# Substitutions in a minibinder against limonene-1,2-epoxide hydrolase

The target was limonene-1,2-epoxide hydrolase from Pseudomonadota, a bacterial enzyme that opens an epoxide ring with water. The site considered here was built from helices, loops and a few strand residues, and it mixed aromatic, aliphatic and charged side chains.

Target sequence: MSDTRFNQFKQLIAAWTRKDADAVLAMLHDDVVWHYAAAIAPPARGKAEARAFIERFGSTIAEVNWRIFAHAETADRLFVEGVDEYVTTDGVRVAAPYAGIIEYQGDKIIGWRDYLDRGTVDAIKAGKPYPAQVKELIDRPAA

The starting design, a helical minibinder of 80 residues: SFSAADKVEKEFTEDQKKIFRKVLKDFAKSMRELMKNGELDKENAEKLLESYKPRLEKFGDKADAVYNFLKGIGIFLLYF

Modelled complex:
């Protein structure tokens, strides 16, 4: 059973965690379409828009603890279930469950869609208590 | 580096750096308060950003760069 795509994506997460924007961008195809908040926000198209997103992220997010709980892949697609956990530069901790699809062309990411529930994310960012059904999803061991 | 804030403030005086960091912190906090109150949307984010223009006068010819930086942060915080 191949974990090639999962291992490649873990390298991206590692680059992101160490705040290496050039390493993250090098893993993206020139024609990438990145839905970082799928069906909620307009996507980043191409490397210039992806860089702008990464830099805005870095200006507001001090650290990340992204964990993947489950994954599956085909030759050119990776499916993940995980938590988008981070701490903002003003000290707010957010941990939002999500599911993602990452599409590859060769070794480069050409499509990237992160699906999340906006109501849950907004409540967490507003400082409301985590509902039990959210805790159940985010407290799982990482793969 | 991930942070565009470091790039923007590179040419600032020490006083301007202090003001910039305060402005960024206050803007992010104000966006979070809109969210807590159920009032965060595009219109209110734009009104908030516009309300910051007087605070940007201390940046002189760099005021537009700071405004555009805050605008990018506001767009990011609407969705993330």
């Amino acid at each position: 059973m191949s974990d090639t795509r999962f291992n490649q994506f873990k390298q991206l997460i590692a680059a992101w965690t160490r705040k290496d924007a050039d390493a993250v961008l090098a893993m993206l195809h020139d024609d990438v379409v990145w839905h970082y908040a799928a069906a909620i926000a307009p996507p980043a198209r191409g490397k210039a828009e992806a860089r702008a997103f990464i830099e805005r992220f870095g200006s507001t997010i001090a650290e990340v603890n992204w964990r993947i709980f489950a994954h599956a892949e085909t030759a050119d697609r990776l499916f993940v279930e995980g938590v988008d956990e981070y701490v903002t530069t003003d000290g707010v901790r957010v941990a939002a469950p999500y599911a993602g699809i990452i599409e590859y062309q060769g070794d480069k990411i050409i499509g990237w869609r992160d699906y999340l529930d906006r109501g849950t994310v907004d409540a967490i960012k507003a400082g409301k208590p985590y509902p039990a059904q959210v805790k159940e999803l985010i407290d799982r061991p990482a793969a | 580096s991930f942070s565009a804030a470091d790039k923007v403030e590179k040419e600032f005086t020490e006083d301007q750096k202090k003001i910039f960091r305060k402005v960024l912190k206050d803007f992010a906090k104000s966006m979070r308060e809109l969210m807590k109150n159920g009032e965060l949307d595009k219109e209110n984010a734009e009104k908030l950003l516009e309300s910051y223009k007087p605070r940007l006068e201390k940046f002189g010819d760099k005021a537009d760069a700071v405004y555009n930086f805050l605008k990018g942060i506001g767009i990011f915080l609407l969705y993330f």

All structures and changes in binding described here were predicted by computation, not measured. Each step made one or two substitutions in the template, meaning the best design up to that point. Substitutions always refer to the binder, and target residues are identified as such.

## Step 1: M35K and L78D

M35 in helix 2 became lysine, and L78 in helix 4 became aspartate. The starting design could not be placed reliably on the target, so neither residue had known partners. Benchmarked against the template, the variant ranked lower for predicted binding. Its placement was also uncertain, leaving no contacts to explain the cost of these two new charges.

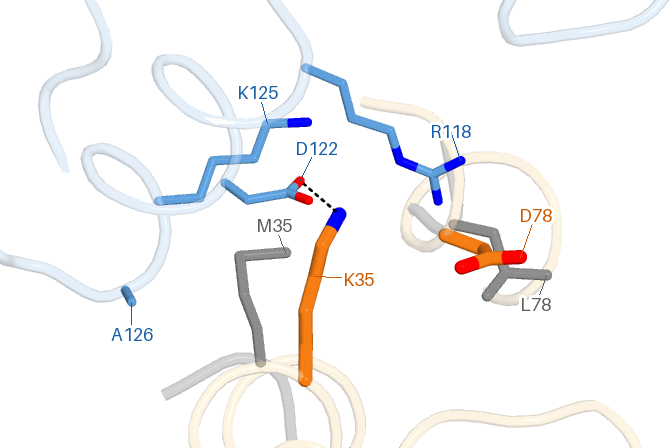
M35K and L78D, with old side chains in gray, new ones in orange, and target R118, D122, K125 and A126 in blue. Dashes in these pictures mark polar contacts in a single prediction; the description keeps to bonds found in a majority of the models.

## Step 2: F2I

F2, in the N-terminal loop and without assignable contacts, became isoleucine. Following F2I, predicted binding to the target was reduced. No dependable complex emerged, so a role for the aromatic ring could only be guessed at.

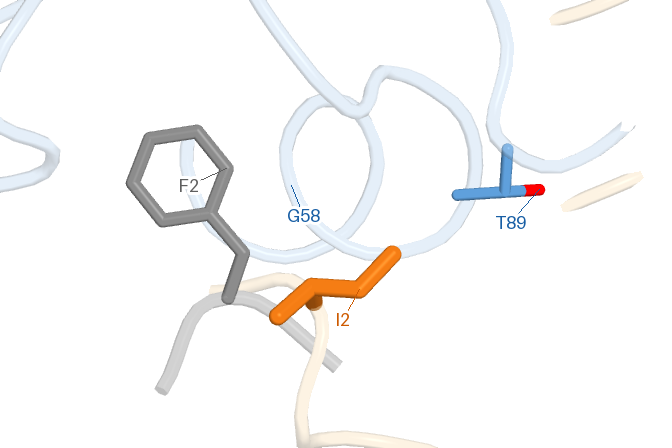
F2I near target G58 and T89, with the old binder laid onto the new pose.

## Step 3: A4R and R32A

A4 in helix 1 became arginine, while R32 in helix 2 became alanine; the partners of both were unknown. The bottom line was poorer predicted binding. The binder's position remained unresolved, and neither substitution could be blamed individually.

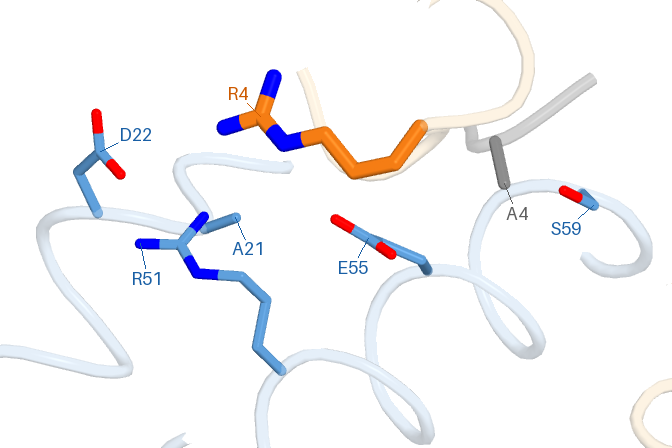
A4R with target A21, D22, R51, E55 and S59.

## Step 4: F80Y

F80, the C-terminal residue of the still unplaced binder, became tyrosine, which added a single hydroxyl. Following F80Y, the modelled complex showed greatly improved binding, and this variant became the template.

The binder now had a well-defined position. Y80 lay against target F53, F57, I61 and Y86 and hydrogen-bonded to target D84, while its backbone bonded to target Y86 and K125. Tyrosine probably suited this pocket because its ring matched the hydrophobic walls and its hydroxyl gave the carboxylate a partner, which phenylalanine could not do.

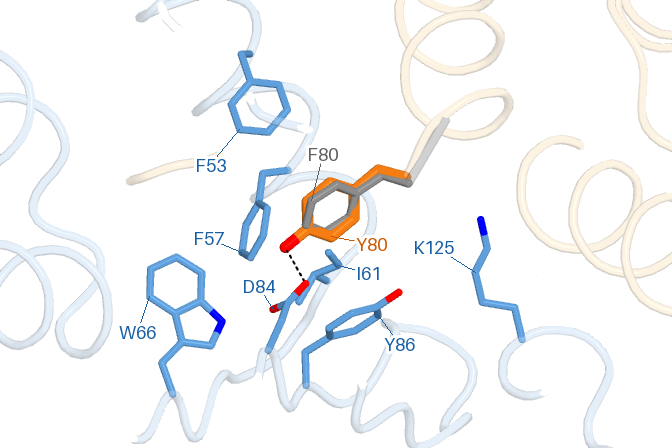
F80Y among target F53, F57, I61, W66, D84, Y86 and K125.

## Step 5: A65V

A65 in helix 4, which had no lasting contact with the target, became valine. The A65V variant ranked about equally with the template for predicted binding and was not kept. V65 also stayed clear of the target, so the extra bulk apparently mattered little.

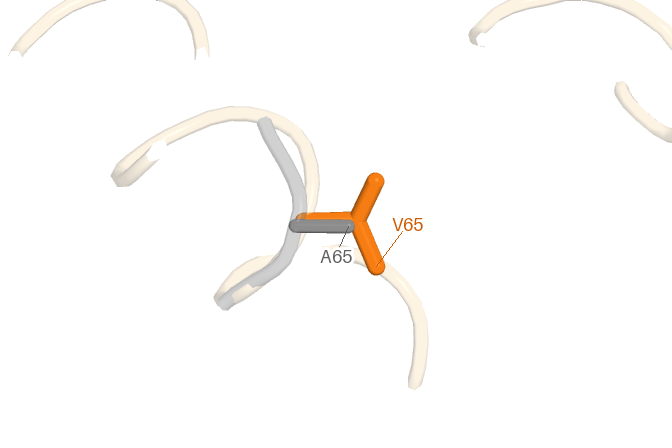
A65V, with no target residue close enough to be drawn.

## Step 6: L77K

L77 in helix 4, which rested against target T60, became lysine. Following L77K, predicted binding was sharply reduced.

K77 still reached target T60, but its neighbours shifted. Binder I73 lost target R56, binder F76 picked up target T60, and binder R32 moved from target T88 to V92. A charge in place of leucine may have disturbed the way the helix sat on the target.

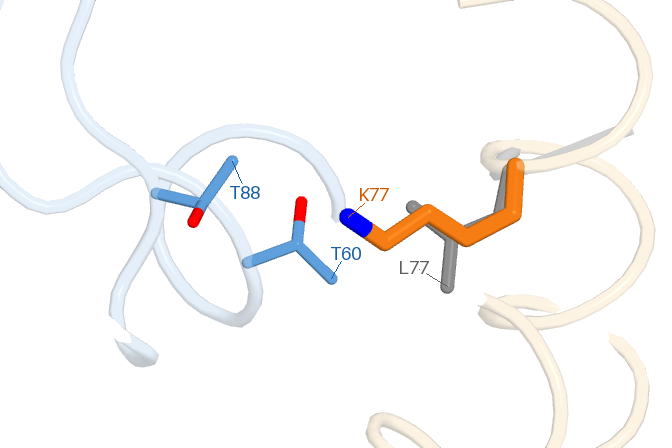
L77K beside target T60 and T88.

## Step 7: E11K and M35R

E11 in helix 1, which had no steady partner on the target, became lysine. M35, which lay against target D122 and K125, became arginine. The bottom line was essentially unaffected predicted binding, so the template stayed.

K11 found no partner either. R35 formed a salt bridge with target D122 and touched target K125 and A126, but repulsion from that lysine may have offset the attraction. New backbone hydrogen bonds, from binder A4 to target E55 and S59 and from binder A5 to target S59, brought no net gain.

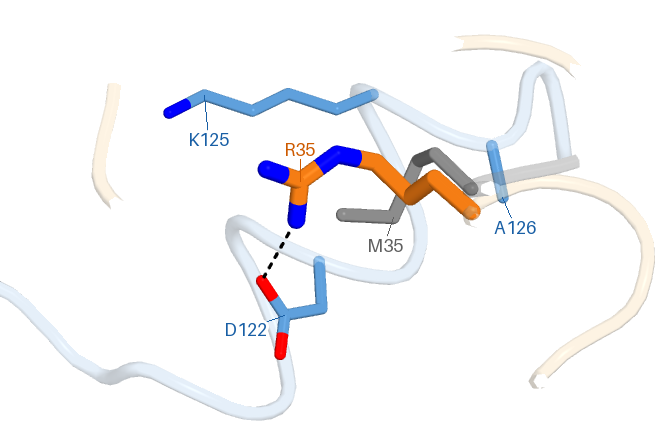
M35R with target D122, K125 and A126.

## Step 8: F2I and Y79F

F2, which in this template covered target W16, K19, D20, A21, I54, F57 and G58, became isoleucine. Y79 in helix 4, lying on target I40, A41 and P42, became phenylalanine. Following these substitutions, the modelled complex showed impaired binding.

F79 kept the same partners, whereas I2 lost the whole patch, and binder F76 lost target I61. This suggested that isoleucine was too short to replace the ring, in line with step 2, although a cost from removing the Y79 hydroxyl could not be excluded.

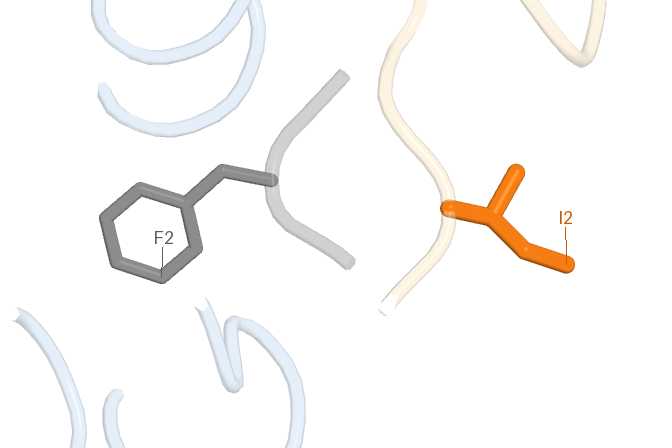
F2I, with the old binder laid onto the new pose and no target residue near enough to draw.

## Step 9: L77F

L77, in contact with target T60, became phenylalanine. Benchmarked against the template, the L77F variant ranked far lower for predicted binding.

F77 made a backbone hydrogen bond to target K125 but no longer touched T60. Despite some new contacts elsewhere, binder R32, M35 and K36 in helix 2 lost target T88, D122 and A126, respectively. Hydrophobicity alone seemed insufficient at this position, where the broad ring may have displaced the neighbouring helix.

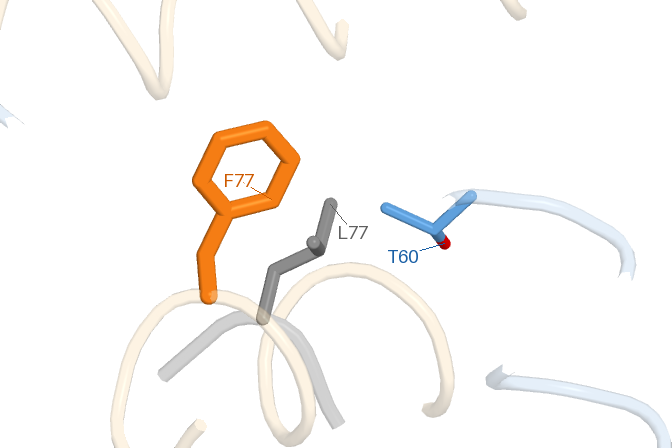
L77F beside target T60.

## Step 10: K7R and I73S

K7 in helix 1, which formed a salt bridge with target E55 near the like-charged target R51, became arginine. I73 in helix 4, nestled against target R56 and T60, became serine. Following this pair, predicted binding was greatly reduced.

R7 preserved the salt bridge, but S73 only grazed target R56. New backbone hydrogen bonds to target R56 and S59 did not compensate. Loss of the isoleucine's hydrophobic bulk was the likelier cause, though the two substitutions were not tested separately.

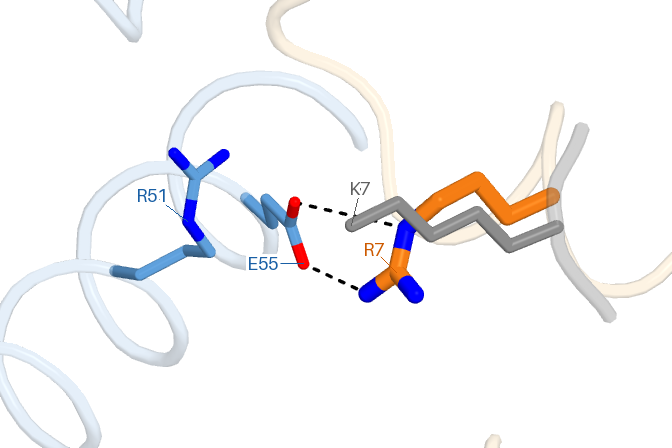
K7R with target R51 and E55.

## Step 11: F76S

F76 in helix 4, surrounded by target F53, R56, F57 and I61, became serine. The bottom line on F76S was much poorer predicted binding.

The binder could no longer be positioned with confidence. F76 had shared much of its hydrophobic patch with Y80, and a small polar side chain presumably left that surface uncovered, removing an anchor for the whole complex.

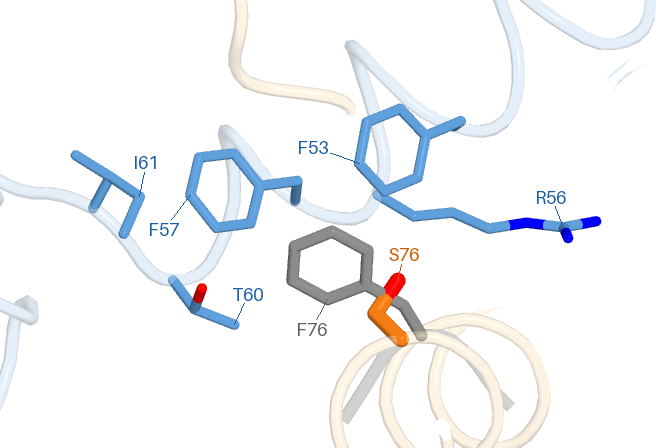
F76S with target F53, R56, F57, T60 and I61.

## Step 12: F69S and L77Y

In helix 4, F69, which only brushed target S59, became serine, and L77, on target T60, became tyrosine. Following these substitutions, the modelled complex showed severely impaired binding.

S69 had no stable target contact, while Y77 touched target T60 and K125. As with L77K, binder I73 lost target R56 and binder R32 moved from target T88 to V92. That recurring shift pointed toward position 77, although F69S may also have contributed.

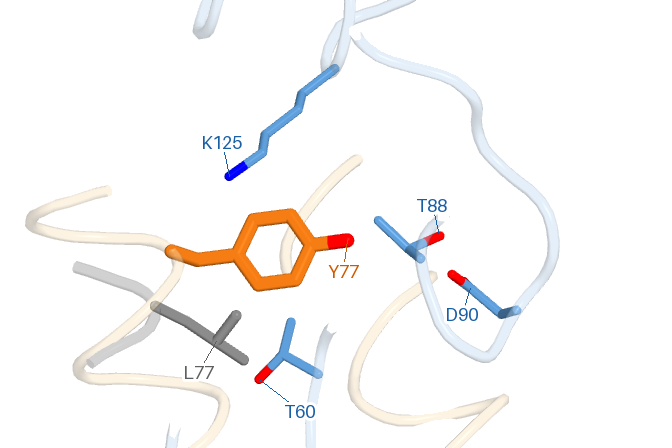
L77Y with target T60, T88, D90 and K125.

## Step 13: F12L

F12, a loop residue without a persistent target contact, became leucine. The F12L variant ranked higher than the template for predicted binding and was carried forward.

L12 did not engage the target either. Elsewhere, the backbone of binder A4 bonded to target E55 and S59, that of A5 bonded to target S59, and binder R32 lost target T88. A smaller side chain might have let helix 1 settle, but the same bonds had appeared without benefit in step 7, so the contacts did not fully explain the gain.

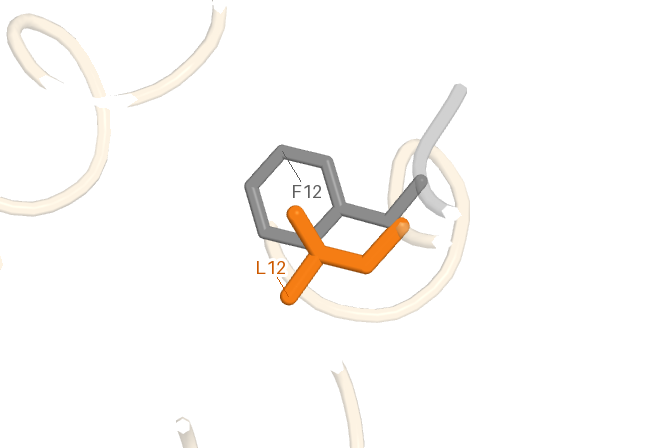
F12L, with no target residue within drawing distance.

## Step 14: F2W and M35R

F2, now touching target W16, K19, A21, I54 and G58, became tryptophan. M35, now against target K125 and A126, became arginine. Following F2W and M35R, predicted binding was enhanced, and both entered the template.

W2 kept the phenylalanine's partners and added target D20 and F57. R35 formed a salt bridge with target D122 but sat near the positive target residues R118 and K125. Fuller coverage by the larger ring was a plausible explanation, given the neutral result of step 7. Neither substitution was tested alone, however, so the credit belonged to the pair.

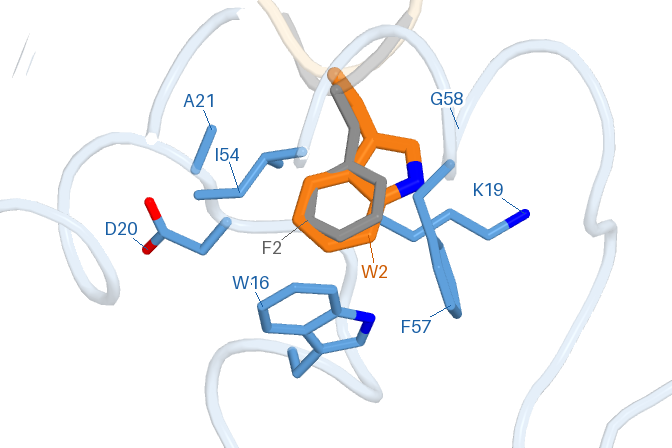
F2W among target W16, K19, D20, A21, I54, F57 and G58.

## Step 15: L77Y

L77, which in this template only skimmed target T60, became tyrosine with no accompanying substitution. The bottom line on L77Y was far poorer predicted binding.

Y77 likewise made little contact with target T60. Once again, binder I73 lost target R56 and binder F76 gained target T60. Tyrosine alone was therefore enough to cause a large loss, probably by altering how its neighbours met the target.

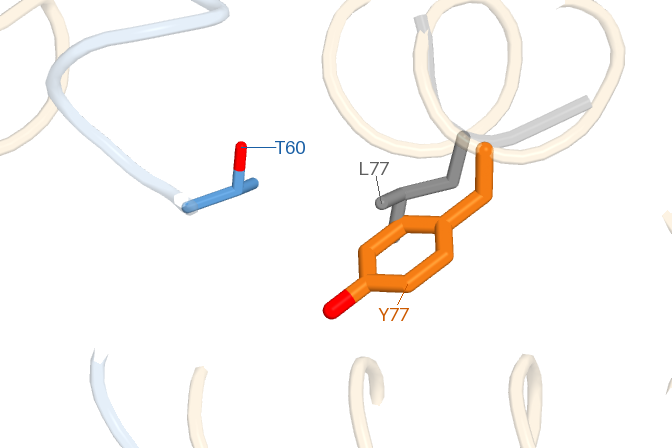
L77Y beside target T60.

## Step 16: L78A

L78 in helix 4, whose backbone hydrogen-bonded to target R118, became alanine. Following L78A, the modelled complex showed impaired binding.

A78 retained the bond, so target contacts did not explain the loss. The leucine side chain may have supported the binder's own fold near the end of the helix.

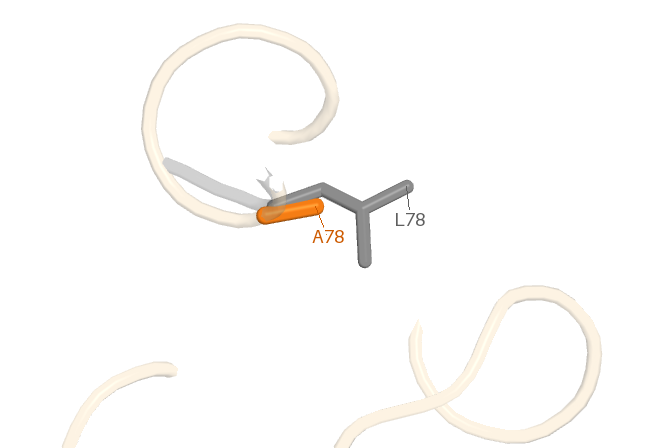
L78A, with no target residue close enough to be shown.

## The resulting design

The best design was the template from step 14, which carried F2W, F12L, M35R and F80Y. It ranked far above the start for predicted binding, and its interface was modelled with confidence.

Final sequence: SWSAADKVEKELTEDQKKIFRKVLKDFAKSMRELRKNGELDKENAEKLLESYKPRLEKFGDKADAVYNFLKGIGIFLLYY

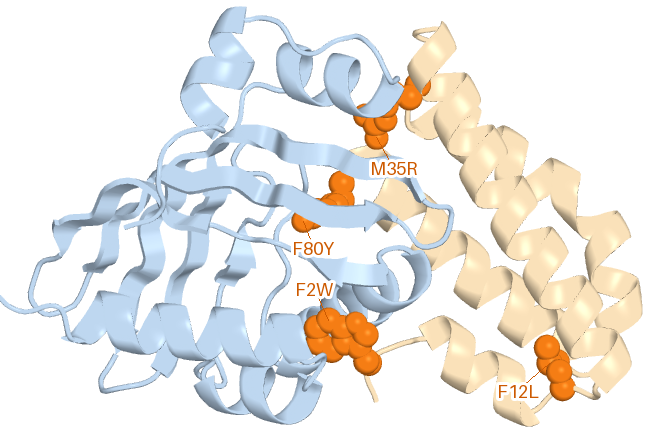
The whole final complex, with the target in pale blue, the binder in pale orange and the side chains that differ from the start as orange spheres.

## What this target wanted from a binder

The predictions favored aromatic side chains at both ends of the binder. F76 and Y80 covered the hydrophobic patch around target F53, F57 and I61, with tyrosine also supplying a hydrogen bond to target D84. Y79 lay on the target loop from I40 to P42. At position 2, a large ring appeared best suited to the surface around target W16 and I54.

Around these anchors, the favored design kept aliphatic residues at I73, L77 and L78, and leucine outranked phenylalanine at position 12, away from the interface. Binder K7, R32 and R35 formed salt bridges with target E55, D90 and D122, respectively, although no step isolated their value.

The predictions disfavored serine at 76, alanine at 78, isoleucine at 2 and, in a paired substitution, serine at 73. Lysine, phenylalanine and tyrosine at 77 all carried large predicted penalties, showing that a position with little direct target contact could still be tightly constrained.